Design review: a minibinder against a bacterial DUF99 family protein

The target is a DUF99 family protein from Bacteria, and the sequence shown may be only one domain of it.

Target sequence: MARRWSHVAGFDDAPFPRSHRGDVLVVGAVYAGRCLAGVLSGAVRRDGRNSTAVLIRLVGESRFRPHLHAVLLQGIAFAGFNVVDLRALHEGLRLPVLVVARRRPDLAAIRRALLLRVGGGKRKWSLIQDAGPMEPVAGLHVQRAGLSLEEAAALIRATTWNGALPEPLRTAHLIAGGIATGESRHRA

Starting binder, a minibinder: MKYTKEEVSKVLEESPYFKYVYKVLKGESEDHKKYFKSEEVKEEFFYLMASGTDEELAEFLNKN

A model of the two together, with the target as the first chain:
Amino acid sequence: MARRWSHVAGFDDAPFPRSHRGDVLVVGAVYAGRCLAGVLSGAVRRDGRNSTAVLIRLVGESRFRPHLHAVLLQGIAFAGFNVVDLRALHEGLRLPVLVVARRRPDLAAIRRALLLRVGGGKRKWSLIQDAGPMEPVAGLHVQRAGLSLEEAAALIRATTWNGALPEPLRTAHLIAGGIATGESRHRA
Amino acid sequence: MKYTKEEVSKVLEESPYFKYVYKVLKGESEDHKKYFKSEEVKEEFFYLMASGTDEELAEFLNKN
């Protein structure tokens, strides 16, 4: 039987000033089919190490957890260089997790920044590598835990209605931007 | 003159290179965009990234 992808949460962080050194807003948009069923919010440390733990808590402690089929992330990092440990997130939630990118990432640029001038950069780079290759699927690029590439294609198609990105990611972005700047901006 | 860690971090984060990297981490990028005004500036930047002190890198970035 094919897996069902009707209950899906998508996460994105809010914009922040480059000088900001504290916590950054993270928003989750929870969908049940085509209905926005709820919104989750939390904070992760700018360039910190806590994004995985925060995401596990936000999803795992929410009333939505028993019904969720998957979690989507806008990119592999939050709040700058707060890199998600994709495998640990999947294991902690016991849910499929998909990292989504609109464009093929310039991994060389990420590696150079992390290894030369970012504190804890070796560990963060290893987390990106451990998440697996960026795979093209359904017009996007993904890293995945707990689902096959065919399942990732189905998940993306089941949750994409208004453009190239899955709706839970689009909605999380709009909410986070609106809260942070006072007015949400149209997606690029 | 000496730079604090915070001052160096701010200068790096304002650089076109780190602005680009932040976009890439979020799954966005503009592959054809230059992050430096010339090849010479780019070469010196990467030399200082690998071998320079925090102060040398910050001073270079403030000039360029």
């Amino acid at each position: 039987m094919a897996r069902r992808w009707s209950h899906v949460a998508g996460f994105d962080d809010a914009p922040f000033p480059r000088s900001h050194r504290g916590d950054v807003l993270v928003v989750g948009a929870v969908y049940a089919g085509r209905c926005l069923a709820g919104v989750l919010s939390g904070a992760v440390r700018r360039d910190g190490r806590n994004s995985t733990a925060v995401l596990i808590r936000l999803v795992g402690e929410s009333r939505f957890r028993p019904h969720l089929h998957a979690v989507l992330l806008q990119g592999i990092a939050f709040a700058g260089f707060n890199v998600v440990d994709l495998r640990a997130l999947h294991e902690g939630l016991r849910l499929p997790v998909l990292v989504v990118a609109r464009r093929r990432p310039d991994l060389a640029a990420i590696r150079r920044a992390l290894l030369l001038r970012v504190g804890g950069g070796k560990r963060k780079w290893s987390l990106i590598q451990d998440a697996g290759p960026m795979e093209p699927v359904a017009g996007l690029h993904v890293q995945r835990a707990g689902l096959s590439l065919e399942e990732a294609a189905a998940l993306i198609r089941a949750t994409t209605w208004n453009g190239a990105l899955p709706e839970p990611l689009r909605t999380a972005h709009l909410i986070a931007g609106g809260i942070a700047t006072g007015e949400s901006r149209h997606r690029a | 003159m000496k730079y604090t860690k915070e001052e160096v971090s701010k200068v790096l984060e304002e650089s076109p290179y780190f602005k680009y990297v932040y976009k890439v981490l979020k799954g966005e990028s503009e592959d054809h965009k230059k992050y430096f005004k010339s090849e010479e500036v780019k070469e010196e930047f990467f030399y200082l990234m690998a071998s320079g002190t925090d102060e040398e890198l910050a001073e270079f970035l403030n000039k360029n």

Every structure and every effect on binding described here was computed by a structure prediction model that scores the modelled interface; none of it was measured.

The first mutant is Gly27Trp/Met49Ile. In the starting design, Gly27 sits in the loop after the binder's second helix, and its backbone hydrogen-bonds with the backbones of the target's Arg102 and Arg103. Met49, on the third helix, packs against the target's Leu116 and Arg117 and adds a backbone hydrogen bond to Arg117. Annotation for the binder: Gly27Trp/Met49Ile is predicted to make it bind the target much worse. The model finds no placement it trusts, so new contacts cannot be read. The bulk of tryptophan in a tight loop may be to blame, but the two edits are not separated. Both are dropped.

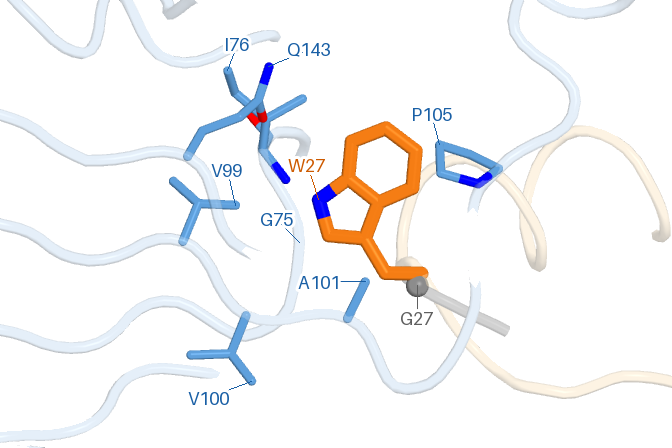
Gly27Trp, with the old side chain in gray, the new one in orange and target residues including Ile76, Ala101 and Pro105 in blue. Here and below, any dashes link polar atoms that lie close in one sampled model; the text follows the consensus of the predictions, so the two can differ.

Next comes Val21Lys/Met49Ile, again on the starting design. Val21 lies on the second helix, where it packs into a greasy patch of the target made by Phe81, Ala109, Ile110 and Ala113. Met49 has the role just described. It is through Val21Lys/Met49Ile that the binder is modified, and its predicted affinity for the target falls sharply. Once more the binder is left without a reliable placement. A charged lysine is probably a poor match for that nonpolar patch, though Met49Ile may share the blame. The starting design stays in place.

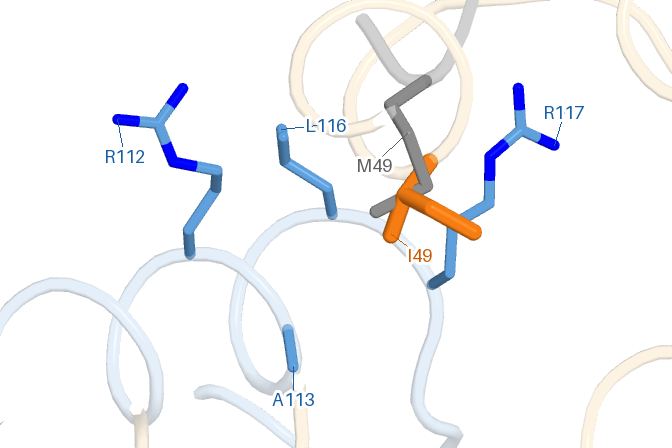
Met49Ile, drawn on the earlier design's pose, beside the target's Arg112, Ala113, Leu116 and Arg117.

The mutant Ser29Gly/Phe46Trp follows. Ser29 is in the loop after the second helix and makes only marginal contact with the target's Arg103. Phe46, on the third helix, packs on the target's Arg112. With Ser29Gly/Phe46Trp in place, the binder appears in the model to outbind the best design so far. Gly29 is as marginal as the serine was, while Trp46 now packs on the target's Ala109. Elsewhere, the binder's Glu13 gains a backbone hydrogen bond to Arg46, Pro16 packs on Arg18 and Phe18 on Val118, while Val24 loses Pro105. The larger aromatic surface of tryptophan may help, but the pair was tested together. Both edits are carried forward.

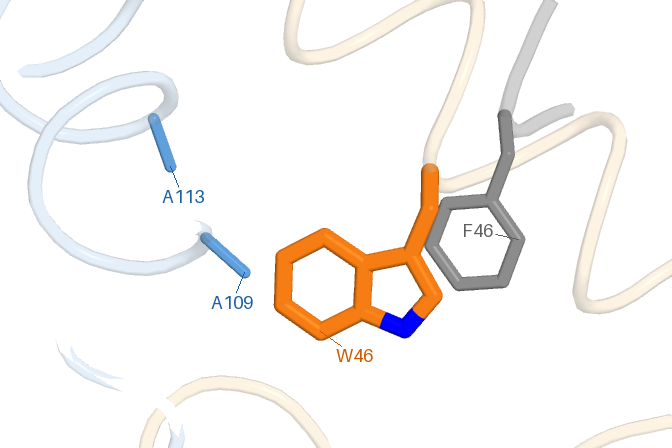
Phe46Trp, shown with the target's Ala109 and Ala113.

Lys19Tyr/Lys26Leu changes two lysines on the second helix. The side chain of Lys19 hydrogen-bonds to the backbone of the target's Phe16 and packs on Arg18. Lys26 forms salt bridges with the target's Asp12 and Asp13, hydrogen-bonds to the backbone of Gln74 and Ala77, and packs on Gln74. Carrying Lys19Tyr/Lys26Leu, the binder is probably a much weaker binder than the best design so far, as the model sees it. No dependable pose comes out. Leucine cannot pair with two aspartates, which is a likely part of the loss, but the contribution of Lys19Tyr is unknown. Neither edit is kept.

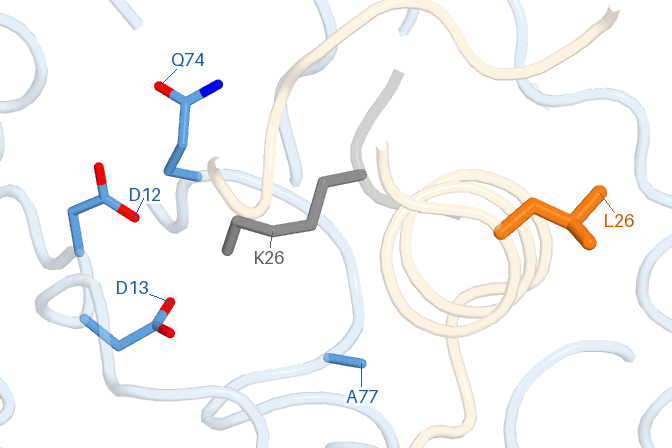
Lys26Leu, drawn on the earlier design's pose, near the target's Asp12, Asp13, Gln74 and Ala77.

Gly27Ala returns to the loop glycine, this time alone. In the best design so far, Gly27 pairs backbone to backbone with the target's Arg103. Annotation for the binder: Gly27Ala is predicted to make it bind the target much worse. The model cannot place this mutant with confidence either. Alanine adds only a methyl group, so the inference is that this position tolerates hardly any side chain. Gly27 stays.

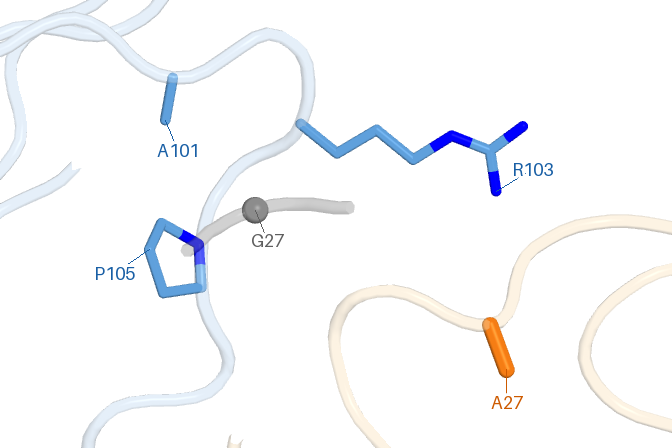
Gly27Ala, drawn on the earlier design's pose, next to the target's Ala101, Arg103 and Pro105.

Tyr22Lys replaces an aromatic residue on the second helix. Tyr22 packs on the target's Phe16, Arg46, Asp47, Gly80 and Phe81, and also hydrogen-bonds to Arg46 and Asp47. It is through Tyr22Lys that the binder is modified, and its affinity for the target falls steeply in the prediction. The modelled pose is too uncertain to show what Lys22 touches. Losing the aromatic ring that rests against Phe16 and Phe81 is a plausible cause. The edit is set aside.

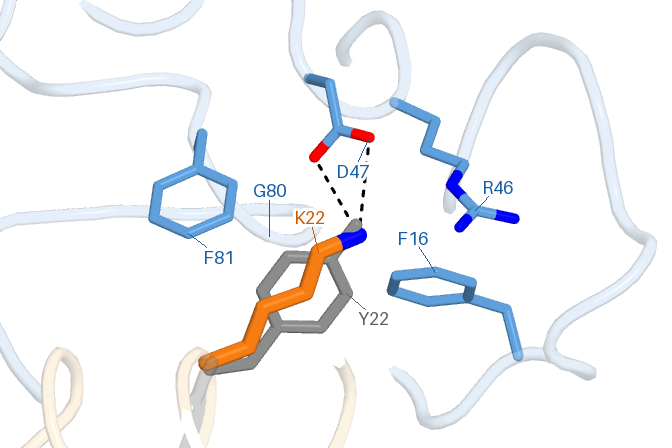
Tyr22Lys, facing the target's Phe16, Arg46, Asp47, Gly80 and Phe81.

Tyr22Glu puts the opposite charge at the same position, where the tyrosine has the contacts just listed. With Tyr22Glu in place, the binder appears to underperform the best design so far by a wide margin, according to the model. Here the pose is readable: Glu22 forms a salt bridge with the target's Arg46 and still packs on Gly80 and Phe81, but it sits near the like-charged Asp47 and no longer touches Phe16. Glu13 also loses its backbone hydrogen bond to Arg46. The new salt bridge seems not to repay the lost aromatic packing. Tyr22 remains.

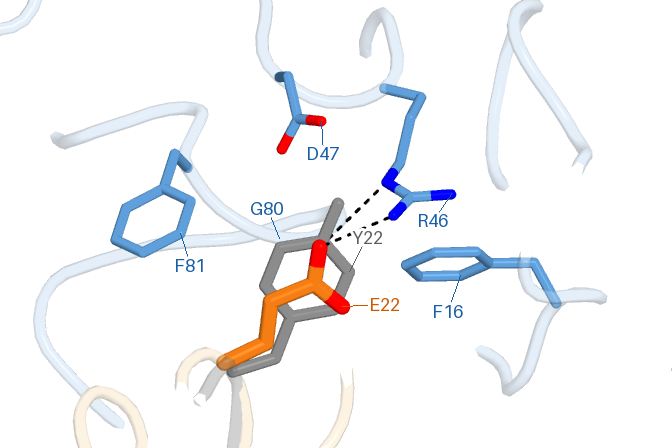
Tyr22Glu, among the target's Phe16, Arg46, Asp47, Gly80 and Phe81.

Lys26Ala/Glu30Arg combines the lysine that bridges the target's Asp12 and Asp13 with a loop residue, Glu30, that only grazes the target's Arg103. Carrying Lys26Ala/Glu30Arg, the binder is probably a far weaker binder than the best design so far, by the model's estimate. Its placement is not trustworthy. Alanine has no charge to offer the aspartates, and Arg30 brings a positive charge toward Arg103; either could matter, and the test does not say which. Both original residues are retained.

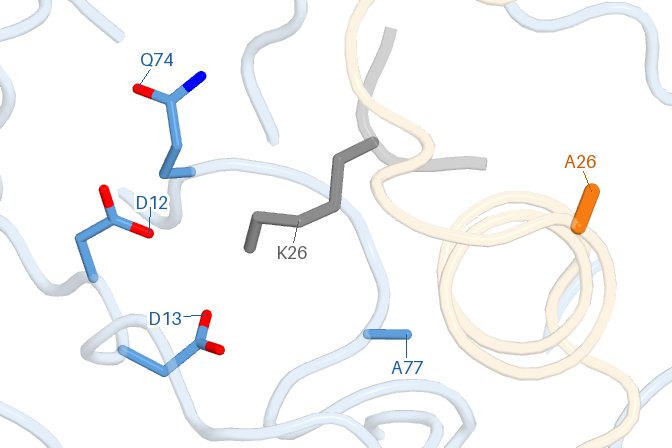
Lys26Ala, drawn on the earlier design's pose, by the target's Asp12, Asp13, Gln74 and Ala77.

Val21Arg/Glu30Arg brings back the nonpolar position on the second helix. In the best design so far, Val21 packs on the target's Phe81, and Glu30 is still at the edge of contact with Arg103. Annotation for the binder: Val21Arg/Glu30Arg should, on prediction, make it bind the target much worse. No firm pose emerges. Arginine, like lysine before it, likely suits this greasy surface badly, but each charged edit at position 21 came with a partner. The best design so far is unchanged.

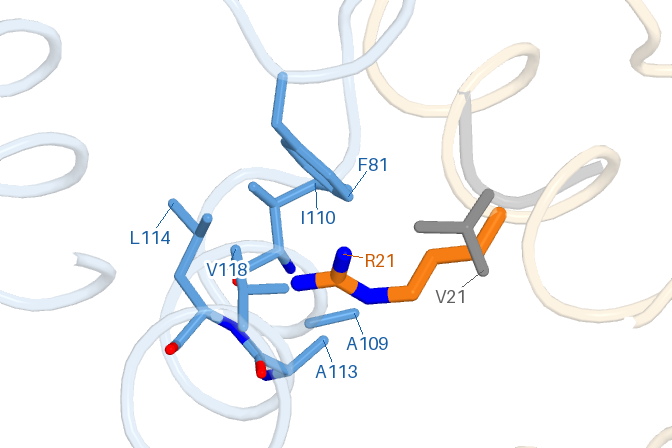
Val21Arg, drawn on the earlier design's pose, with the target's Phe81, Ala109, Ile110, Ala113, Leu114 and Val118.

Lys19Ala/Tyr47Lys touches the rim. Lys19 hydrogen-bonds to the backbone of the target's Phe16 and packs on Arg18, whereas Tyr47, on the third helix, has no lasting contact with the target. It is through Lys19Ala/Tyr47Lys that the binder is modified, and its predicted affinity for the target rises. Ala19 only brushes Arg18, and Lys47 stays clear of the target. The contacts do not explain the gain, since the listed change is a loss. What they do suggest is that the lysine's contacts at position 19 can be spared in this pairing. Both edits are carried forward.

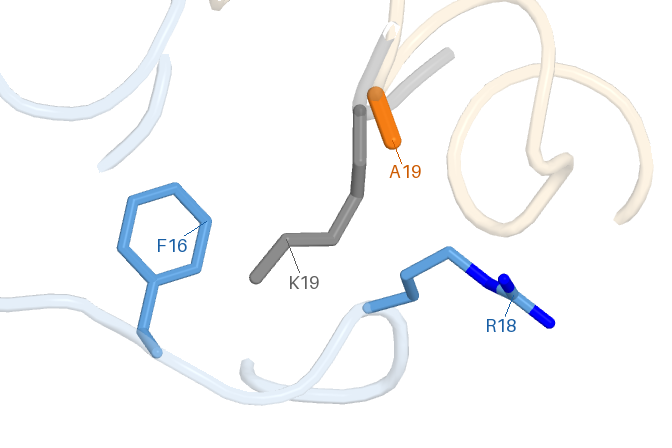
Lys19Ala, close to the target's Phe16 and Arg18.

Val24His/Leu25Trp alters neighbors near the end of the second helix. Val24 packs on the target's Asp106 and Ile110, and Leu25 packs on Ile76, Ala77, Phe81 and Ile110. With Val24His/Leu25Trp in place, the binder appears to fall far short of the best design so far in the model. There is no pose worth reading. Tryptophan is much larger than leucine and may not fit among these residues, but the histidine could be at fault as well. Neither edit stays.

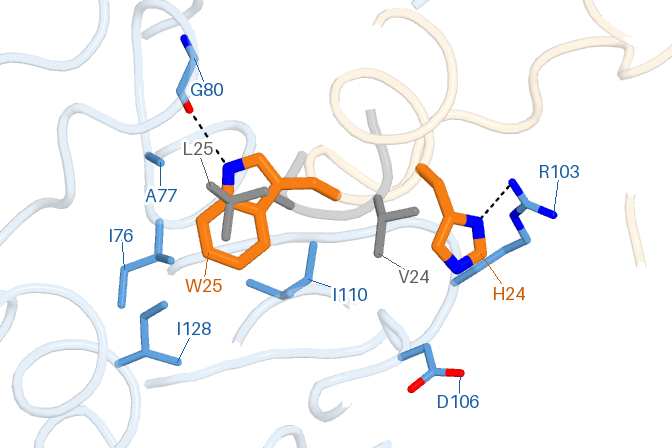
Val24His and Leu25Trp, with the target's Ile76, Ala77, Gly80, Arg103, Asp106, Ile110 and Ile128.

Tyr22Lys is tried again, now on the improved background, where Tyr22 packs on the target's Phe16, Asp47, Gly80 and Phe81 and hydrogen-bonds to Arg46 and Asp47. Carrying Tyr22Lys, the binder is probably a much weaker binder than the best design so far, the model suggests. This time the contacts can be read: Lys22 makes a salt bridge with Asp47 and packs on Gly80 and Phe81, but lies near the like-charged Arg46 and loses Phe16. Glu13 also gives up its salt bridge with Arg21 and its backbone hydrogen bond to Arg46. As with glutamate, a single charge seems a poor substitute for an aromatic ring between residues of opposite charge. Tyr22 is kept.

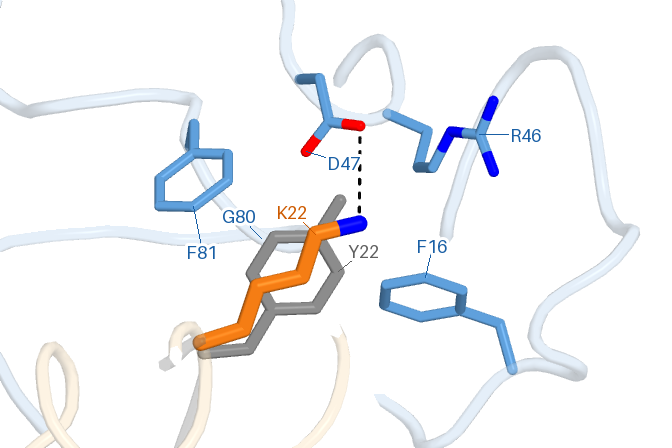
Tyr22Lys on the newer background, with the target's Phe16, Arg46, Asp47, Gly80 and Phe81.

Gly27Tyr/Gly29Gln fills in two loop glycines. Gly27 pairs backbone to backbone with the target's Arg102 and Arg103; Gly29 is barely in reach of Arg103. Annotation for the binder: Gly27Tyr/Gly29Gln is predicted to make it bind the target far worse. The model offers no secure placement. Bulk at position 27 is the likelier culprit, given what alanine did there alone, but Gly29Gln is not cleared. Both glycines stay.

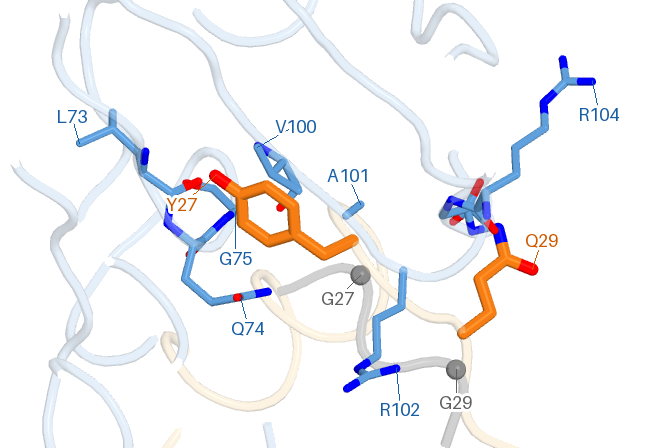
Gly27Tyr and Gly29Gln, drawn on the earlier design's pose, near target residues including Gln74, Arg102, Arg104 and Asp106.

Leu25Ile is a single, subtle edit on the second helix. Leu25 packs on the target's Ile76, Ala77, Phe81 and Ile110. It is through Leu25Ile that the binder is modified, and its affinity for the target is predicted to fall, though without the collapse seen in other mutants. Ile25 still packs on Ala77, Phe81 and Ile110 but loses Ile76. Both side chains are equally greasy, so the difference probably lies in shape. Leu25 is retained.

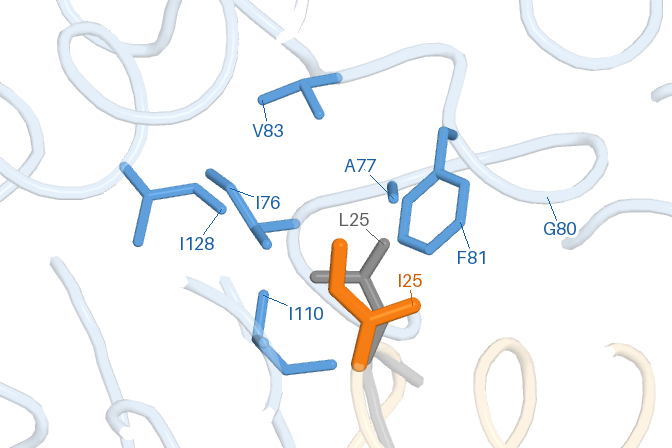
Leu25Ile, beside the target's Ile76, Ala77, Gly80, Phe81, Val83, Ile110 and Ile128.

Val24Gln tests position 24 alone. Val24 packs on the target's Asp106 and Ile110. With Val24Gln in place, the binder appears to outbind the best design so far by a large margin, as predicted. Gln24 keeps both packing contacts and its side chain adds a hydrogen bond to the backbone of Asp106. The binder's Tyr20 now also hydrogen-bonds to and packs on Asp106, and Val21 regains Ile110. In exchange, Glu14 loses a backbone hydrogen bond to Arg18, Pro16 its packing on Arg18, and Leu25 its contact with Ile76. A polar side chain that still packs seems to suit this mixed spot. Val24Gln is carried forward.

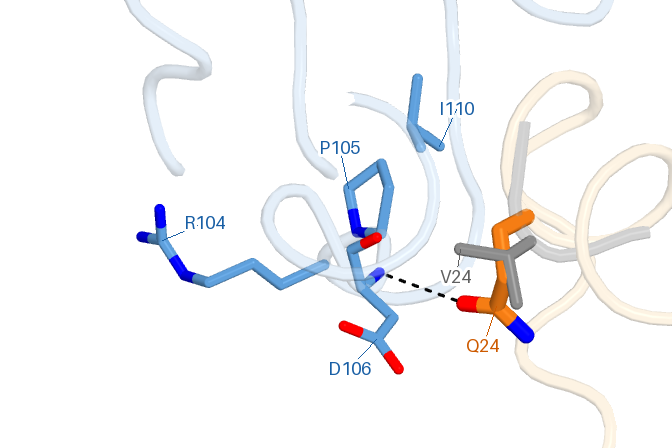
Val24Gln, with the target's Arg104, Pro105, Asp106 and Ile110.

Trp46Lys revisits the third helix. Trp46 packs on the target's Ala109, Arg112 and Ala113. Carrying Trp46Lys, the binder is probably a much weaker binder than the best design so far, on the model's reading. Lys46 still packs on Arg112 but brings a like charge close to it, and contact with both alanines is gone. Tyr17 picks up a hydrogen bond to the backbone of Ala109 and packing on Ala113, while Ala50 loses Leu116. Losing aromatic surface and adding repulsion both fit the drop. Trp46 stays.

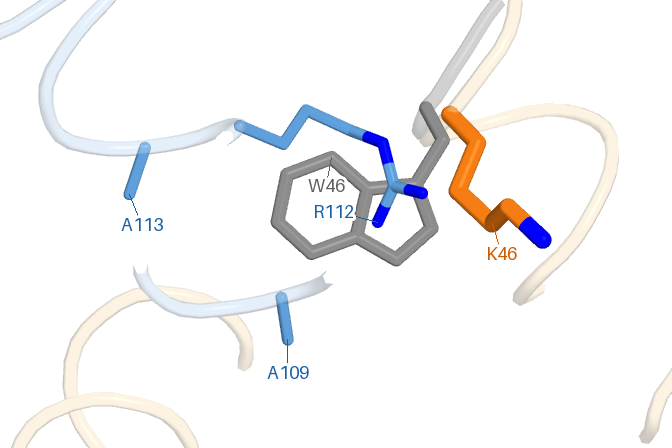
Trp46Lys, against the target's Ala109, Arg112 and Ala113.

Lys10Tyr/Leu57Gln joins two separate places. Lys10, on the first helix, is only just within reach of the target's Arg21, and Leu57, on the fourth helix, packs on Arg117. Annotation for the binder: Lys10Tyr/Leu57Gln makes it, by prediction, bind the target much worse. Tyr10 packs on Arg21, and Gln57 trades packing on Arg117 for a hydrogen bond to it. Glu14 gains a backbone hydrogen bond to Arg18, but Leu48 loses its own to Arg117 and Met49 loses Leu116. The weaker grip around Arg117 may explain the result, though the edits are not separated. Neither is adopted.

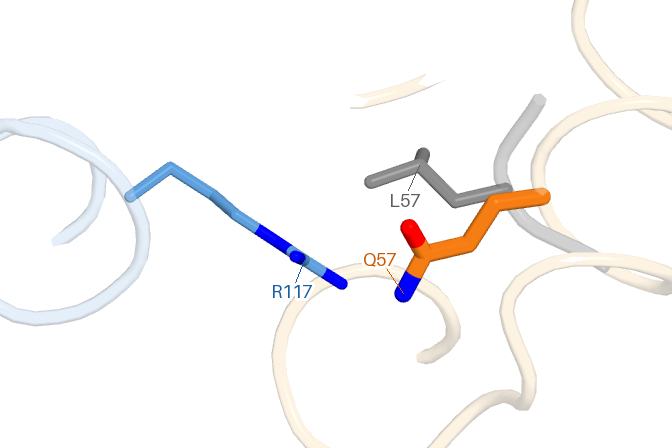
Leu57Gln, next to the target's Arg117.

That was the last trial. The overall best is the Val24Gln mutant, which also carries Ser29Gly, Phe46Trp, Lys19Ala and Tyr47Lys; the model ranks it far above the starting design.

Final binder: MKYTKEEVSKVLEESPYFAYVYKQLKGEGEDHKKYFKSEEVKEEFWKLMASGTDEELAEFLNKN

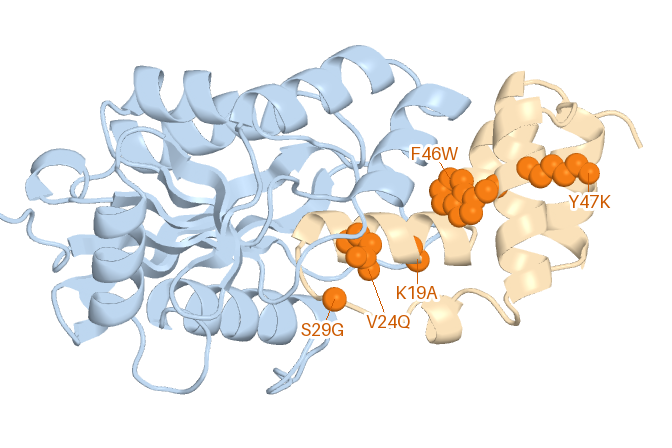
The whole final complex, target in pale blue and binder in pale orange, with the side chains that differ from the start as orange spheres.

What the predictions favor for this target is a second helix that carries most of the interface. Position 22 wants an aromatic residue, and tyrosine also hydrogen-bonds to the target's Arg46 and Asp47; lysine and glutamate each fail there alone. Position 25 wants leucine, since even isoleucine costs something. Position 24 does best with glutamine, which packs and also reaches the backbone of Asp106. Position 21 faces a nonpolar patch and probably needs a small greasy side chain rather than a positive charge, and position 26 probably needs its lysine for Asp12 and Asp13, although the edits at both places always came with others. Position 27 should stay glycine: alanine alone is enough to spoil the prediction.

On the third helix, position 46 favors a large aromatic side chain over the target's Ala109, Arg112 and Ala113, and a lysine beside Arg112 is to be avoided. Around Arg117, the safer course is to keep Met49 and Leu57 greasy, with the caution that neither was tested alone. Asp54 forms a salt bridge with Arg117, and Tyr20 meets Asp106; neither was varied, so their importance is only suggested by their contacts. The rim at positions 19, 29 and 47 looks more forgiving, but its successful edits came in pairs, and which of them helped remains open.